Nanobody design against a Chromobacteriaceae lipoprotein

The target is a Chromobacteriaceae lipoprotein, or possibly one domain of it: MKKLAALAVLPLIACSKFHGETWTATKDMPAFEQANDDLRNPVFTIKQGEACTPLDESVQKVYAYTKVRCSNKEGWVVDDAFQK

The starting binder is a 117-residue nanobody: QVQLVESGGGLVQPGGSLRLSCAASRSFSRFWLLGWYRQAPGKERESVASHFLGGKQPYADSVKGRFTISRDNAKNTVYLQMNSLKPEDTAVYYCTTFDFASAELSWGQGTQVTVSS

The predicted pose of the binder on its target:
Amino acid sequence: MKKLAALAVLPLIACSKFHGETWTATKDMPAFEQANDDLRNPVFTIKQGEACTPLDESVQKVYAYTKVRCSNKEGWVVDDAFQK
Amino acid sequence: QVQLVESGGGLVQPGGSLRLSCAASRSFSRFWLLGWYRQAPGKERESVASHFLGGKQPYADSVKGRFTISRDNAKNTVYLQMNSLKPEDTAVYYCTTFDFASAELSWGQGTQVTVSS
């Protein structure tokens, strides 16, 4: 059994498609801690009219998630409803 | 809180069909999510089909093309039509809804679907 020589894992260079845009919520949306196809435990609710910044996307087996920051909170949303 | 009652489960042979129903105790026309999850013995609960308020209806890859979610707002009922059933579909099926007022998912008691020859 070898102790790991430190593999320099080159992090995937994430080409973010988001550049600090402001999206405005067009309806209330729950936001989730993880993009894992589990919608059991929202961590906060985005209110209609709230301004959020998109940060990332993750396509899972069932749901396509978008990560957003709204004020000082971050979370993953499905079926996002924003004016972009 | 909304109460959810599932029905329509049972024993069916492979290749057969079942239609699950989930009756809600009040109007769900404005609920963000109407959905079906399932849990097989020894496995984690997984999403099967969803009907979002915005109209999208995602399905798990394992059921796509065989299962169809639909809703009847006048009856406050959501359905799961399951065709071409396989033994792998054997599970307890749960109806779920999300209501912004409670900020929580509501769950039914579950209905057993068994696919076996």

The site on the target combines strand residues M29, P30, F32 and V43 to T45 with loop residues K27, D28, D37 to R40, P42, K61 to Y63 and V78 to D80. Numbering runs sequentially along each chain, without an antibody scheme. All structures here are models, so every effect on binding is a prediction rather than a measurement. Each candidate mutates the nanobody and is compared with the baseline, the best design up to that point.

The first candidate changes F to I at position 52 in CDR2, where the phenylalanine lies against target Y63 and V78. Computed binding goes down. The variant has no reliable pose, so its contacts cannot be read, but the starting design may depend on the ring to cover these residues.

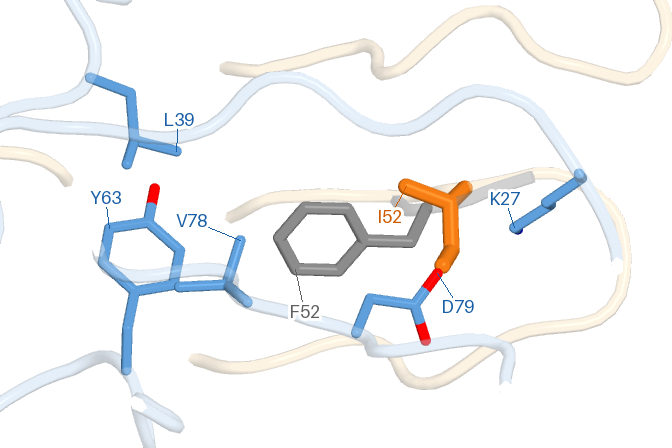
F to I at position 52, overlaid on the baseline pose, with the old side chain gray, the new one orange and target K27, L39, Y63, V78 and D79 blue. These views use one predicted model apiece and draw its polar contacts as dashes; a bond that most other predictions lack is treated as absent in the text.

F to L at position 52 puts a different aliphatic side chain in place of the ring that meets target Y63 and V78. This is predicted to impair binding, and the pose is again uncertain. Since both isomers lose, the shape of the branch is probably not the issue in this background.

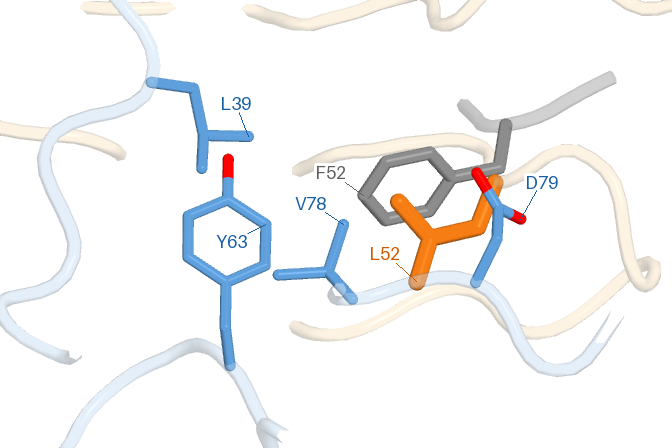
F to L at position 52, with target L39, Y63, V78 and D79.

K to R at position 56 alters a CDR2 residue with no consistent target contact. The mutation is computed to be unfavorable, and the model does not settle on a binding mode. The charge is conserved, and the contacts offer no explanation.

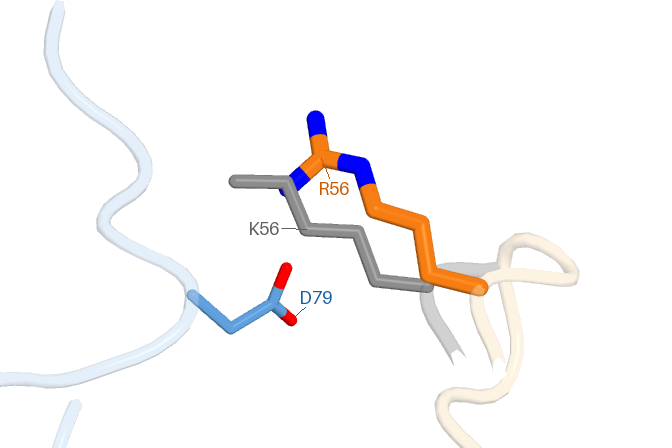
K to R at position 56, overlaid on the baseline pose, with target D79.

In CDR3, F to R at position 100 replaces a ring resting on target D28, M29, P30 and T45. It is predicted to destabilize the complex, and no dependable pose emerges. Arginine could in principle pair with D28, but the methionine and proline probably suit a nonpolar partner better.

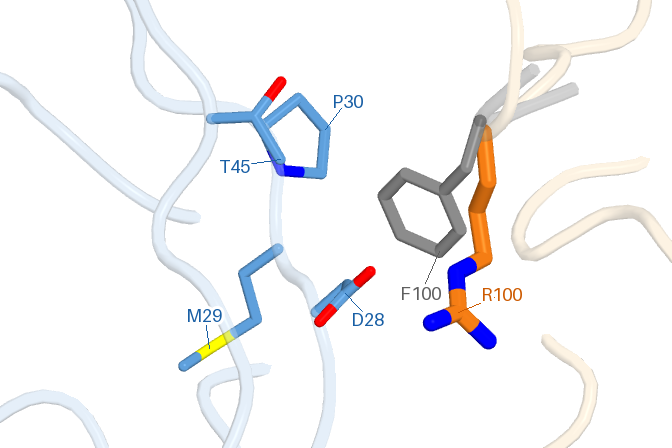
F to R at position 100, overlaid on the baseline pose, with target D28, M29, P30 and T45.

L to R at position 105, also in CDR3, exchanges a leucine that contacts target L39 and R40. Computed binding falls, with the placement left uncertain. A likely cost is trading leucine-to-leucine packing for a positive charge beside the target's own arginine.

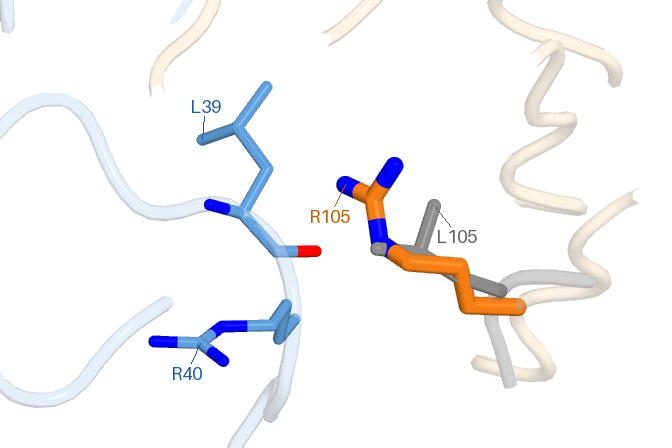
L to R at position 105, overlaid on the baseline pose, with target L39 and R40.

The next candidate carries P to V at position 58, where the CDR2 proline sits against target V62 and Y63. It is predicted to impair binding and yields no trustworthy pose. Valine is also nonpolar, so the loss may concern the fit of a ring against the tyrosine.

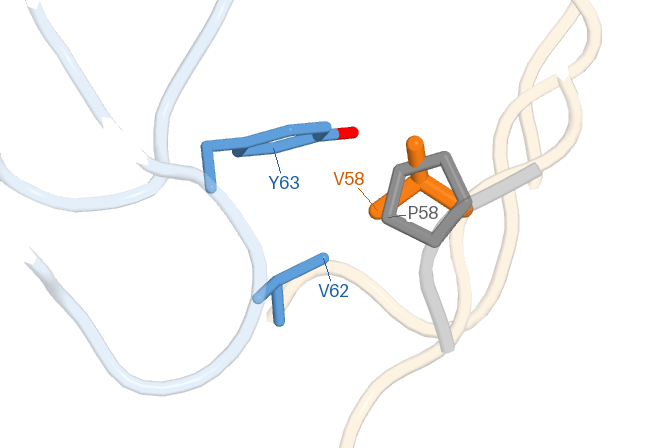
P to V at position 58, with target V62 and Y63.

G to D at position 54 adds a side chain where CDR2 only grazes target K27 and D79. The change is computed to be unfavorable, and the pose is unresolved. Repulsion from D79 may outweigh attraction to K27, or the loop may need glycine's backbone freedom.

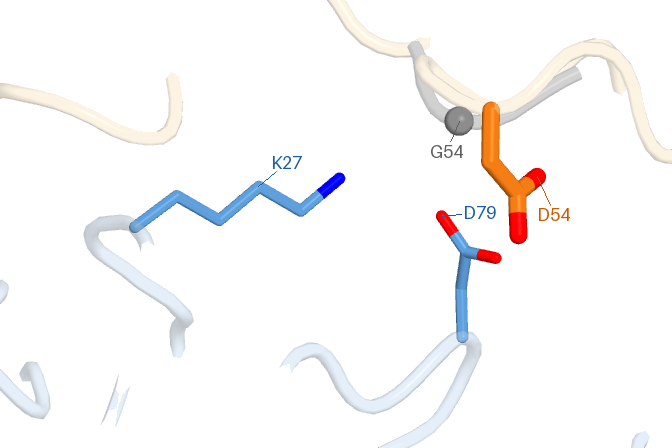
G to D at position 54, overlaid on the baseline pose, with target K27 and D79.

L to V at position 34 shortens a CDR1 residue that has no regular contact with the target. This is predicted to stabilize the complex, and V34 enters the baseline. The valine makes no regular contact either, so any benefit is presumably indirect, perhaps through how the nanobody supports its binding loops.

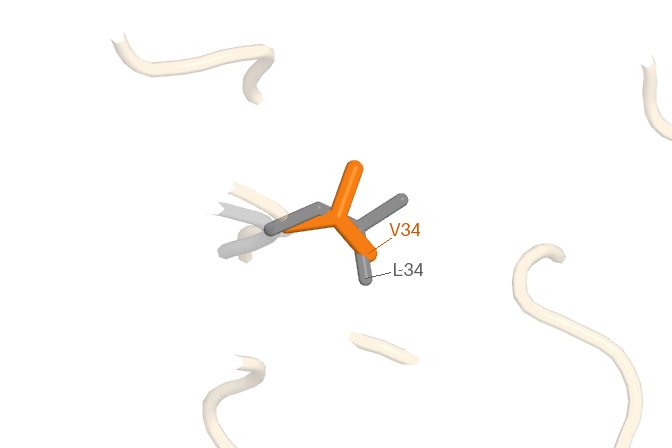
L to V at position 34, with no target residue near enough to draw.

F to I at position 98 removes a CDR3 ring that lies on target P30 and P42. Computed binding drops sharply, and the model cannot place the variant reliably. Aromatic faces pack well against proline rings, an arrangement that isoleucine probably cannot reproduce.

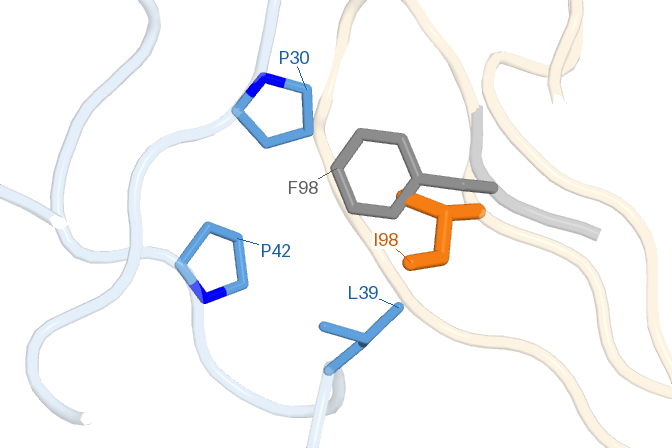
F to I at position 98, with target P30, L39 and P42.

F to L at position 100 puts a smaller nonpolar residue in place of the ring on target D28, M29, P30 and T45. It is predicted to improve binding and joins V34 in the baseline. Leucine keeps D28, M29 and P30 but gives up T45, while binder F98 now reaches target F32. The smaller side chain may let CDR3 seat better while preserving the nonpolar character that arginine lacks.

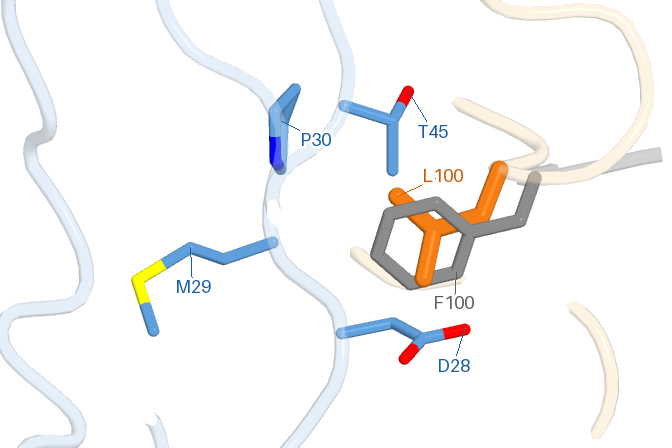
F to L at position 100, with target D28, M29, P30 and T45.

W to Y at position 32 changes a CDR1 tryptophan that, in the current baseline, spans target P30, F32, L39, V78 and D79 and hydrogen-bonds to D79. The mutation is predicted to destabilize the complex severely. Tyrosine still touches P30 and D79, but loses the hydrogen bond and the packing on F32, L39 and V78. A single ring appears too small to cover this hydrophobic patch.

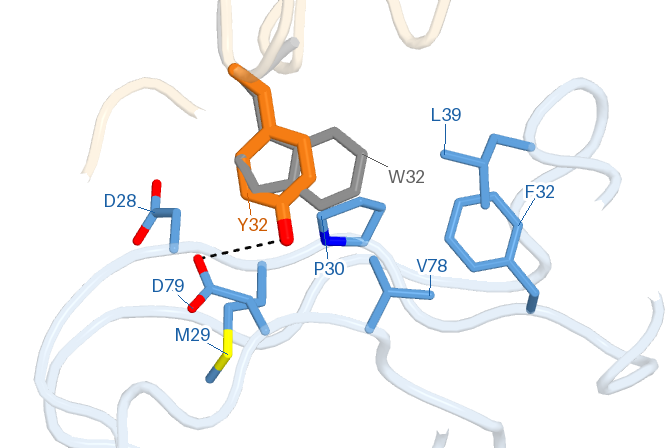
W to Y at position 32, with target D28, M29, P30, F32, L39, V78 and D79.

F to I at position 98 returns with L100 in place, the phenylalanine now contacting target F32 as well as P30 and P42. It is computed to be strongly unfavorable, again without a credible pose. Large losses in both backgrounds suggest that the ring is central to this interface.

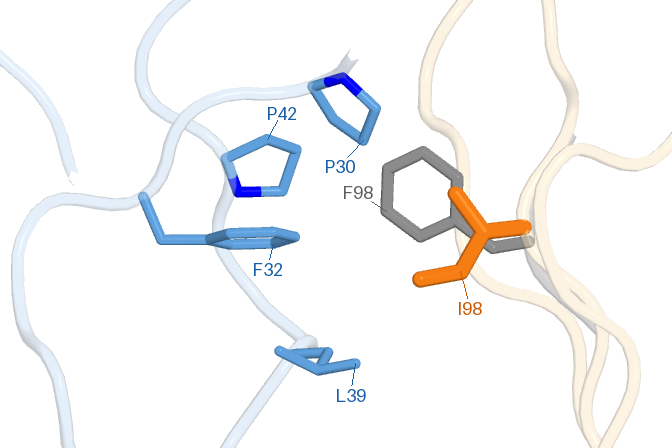
F to I at position 98, with target P30, F32, L39 and P42.

Y to D at position 59 replaces a CDR2 tyrosine that only brushes target K61 and V62. Computed binding goes down steeply, and the pose becomes uncertain. Such light contact does not explain the size of the loss; the tyrosine may support the nanobody's own structure.

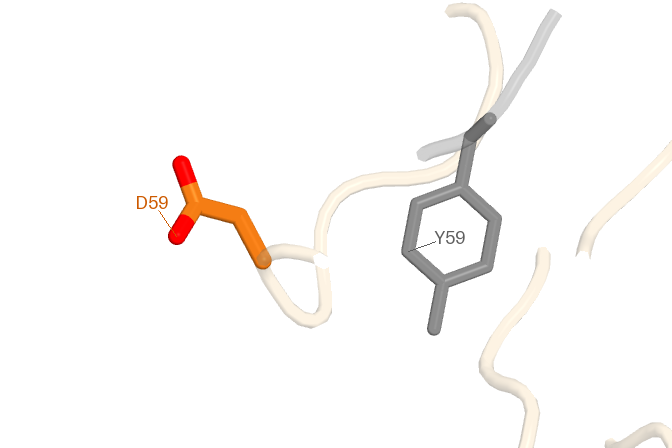
Y to D at position 59, overlaid on the baseline pose, with no target residue near enough to draw.

L to I at position 33 moves a side-chain branch in CDR1, at a residue in marginal contact with target L39 and Y63. This is predicted to impair binding greatly, leaving no well-defined pose. The contacts say little about why, though branching closer to the backbone could disturb the neighboring binder residue W32.

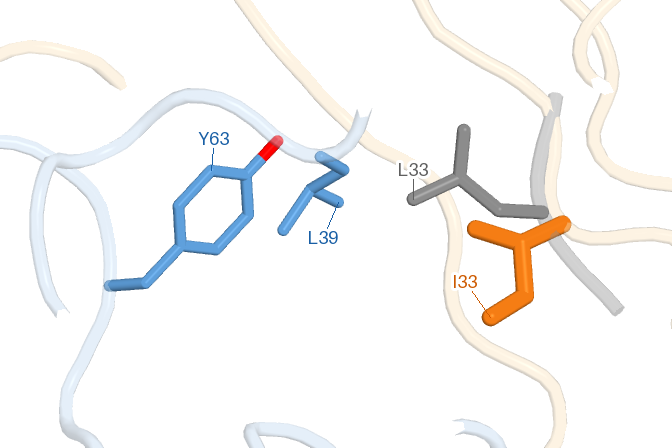
L to I at position 33, overlaid on the baseline pose, with target L39 and Y63.

A to N at position 103 enlarges a CDR3 residue that scarcely reaches target P42. Computed binding is essentially unchanged, and the baseline keeps alanine. Asparagine packs against P42 and hydrogen-bonds to target T45, but the bond may only repay the cost of taking polar groups out of water.

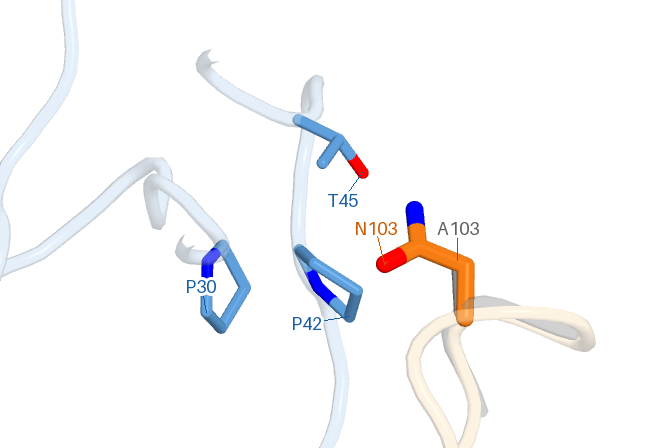
A to N at position 103, with target P30, P42 and T45.

A to M at position 103 gives that same alanine, at the edge of target P42, a long nonpolar replacement. Computed binding goes up, and M103 is carried forward with V34 and L100. Methionine lies across target P30, P42 and F44. Taken with the asparagine result, this suggests that covering hydrophobic surface is worth more here than adding a hydrogen bond.

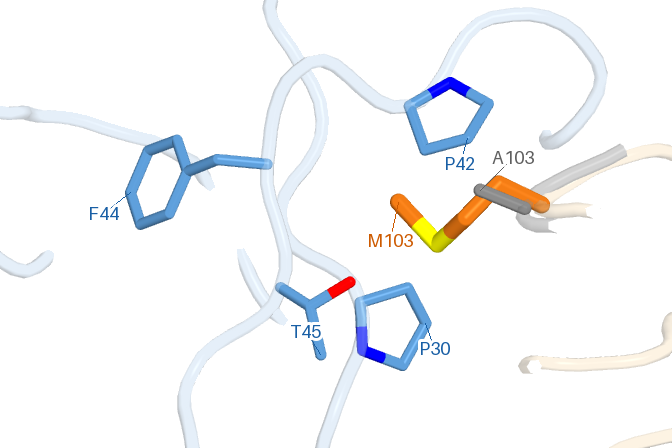
A to M at position 103, with target P30, P42, F44 and T45.

F to Y at position 98 adds a hydroxyl to the ring that contacts target P30, F32 and P42. It is predicted to destabilize the complex. Tyrosine keeps both prolines but loses F32. Binder W32 gains packing and a hydrogen bond with target D79, while binder F52 loses D79 and binder M103 loses P30. The hydroxyl probably fits poorly in this nonpolar spot and shifts the surrounding packing.

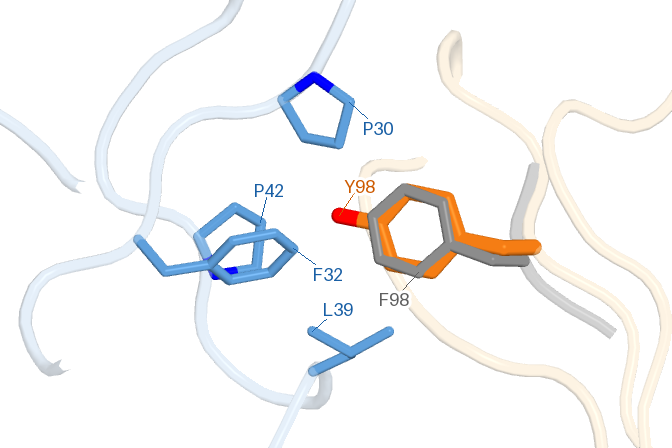
F to Y at position 98, with target P30, F32, L39 and P42.

F to I at position 52 is now made alongside V34, L100 and M103, where the phenylalanine contacts target Y63, V78 and D79. This time it is computed to be favorable, and I52 joins the baseline. Isoleucine itself only skims target K27, V78 and D79. However, binder W32 packs against and hydrogen-bonds to D79, and the backbone of binder L53 gains a hydrogen bond to K27. Removing the ring may let these neighbors approach once the rest of the interface holds well enough without it. Which earlier mutation permits the reversal is not isolated.

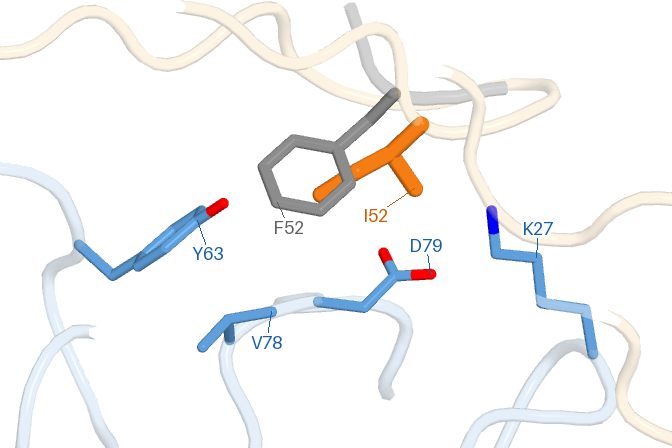
F to I at position 52, with target K27, Y63, V78 and D79.

P to F at position 58 replaces a proline that now rests on target Y63. The change is predicted to be roughly neutral, so proline stays. Phenylalanine also contacts Y63, binder Y37 gains a hydrogen bond to target D38, and binder I52 packs on target V78 and D79. Binder S47, however, loses its packing and hydrogen bond with Y63, so gains and losses may cancel.

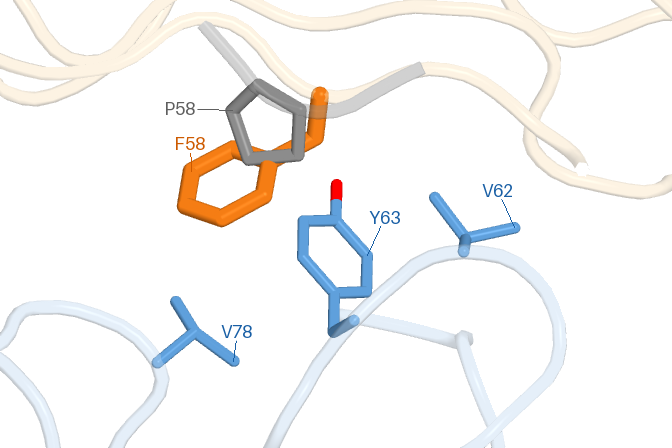
P to F at position 58, with target V62, Y63 and V78.

The best design combines L to V at position 34, F to I at position 52, F to L at position 100 and A to M at position 103. Its computed binding is far better than that of the start, and its interface is modeled with confidence: QVQLVESGGGLVQPGGSLRLSCAASRSFSRFWLVGWYRQAPGKERESVASHILGGKQPYADSVKGRFTISRDNAKNTVYLQMNSLKPEDTAVYYCTTFDLASMELSWGQGTQVTVSS

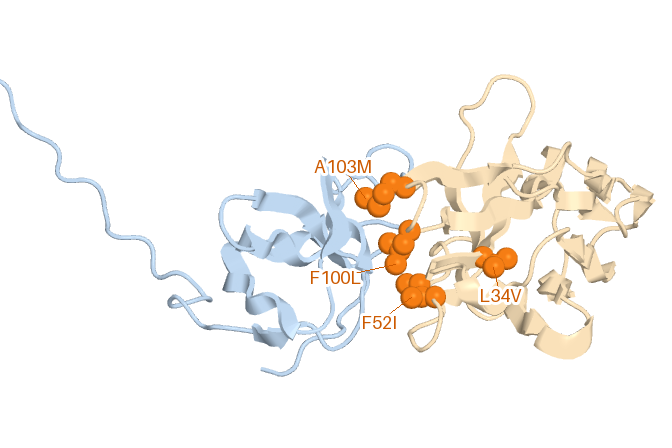
The final complex, with the target pale blue, the binder pale orange and the mutated side chains as orange spheres.

The predictions favor a binder that covers the target's hydrophobic surface around P30, F32, L39, P42, F44 and V78. Binder W32 and F98 carry the core: position 32 prefers tryptophan's broad ring, which can also bond to target D79, and position 98 prefers phenylalanine to isoleucine or tyrosine. Around them, the models favor leucine at 100 against target D28 to P30, methionine at 103 reaching target F44, and leucine at 105 against target L39 and R40.

Target Y63 provides another anchor, with hydrogen bonds from binder S47 and S50 and packing from proline, or about equally phenylalanine, at 58. The final model also has untested framework contacts, from binder Y37 to the backbone of target L39, binder D61 to target K61 and binder W107 to target R40. Valine is favored at 34, and isoleucine at 52 only in the later background, so an early loss can be worth retesting.

The predictions argue against arginine at 56, 100 or 105, aspartate at 54 or 59, valine at 58 and isoleucine at 33. Light contact does not make a position free to change, and the models favor keeping binder L33 and Y59 even though both hardly meet the target.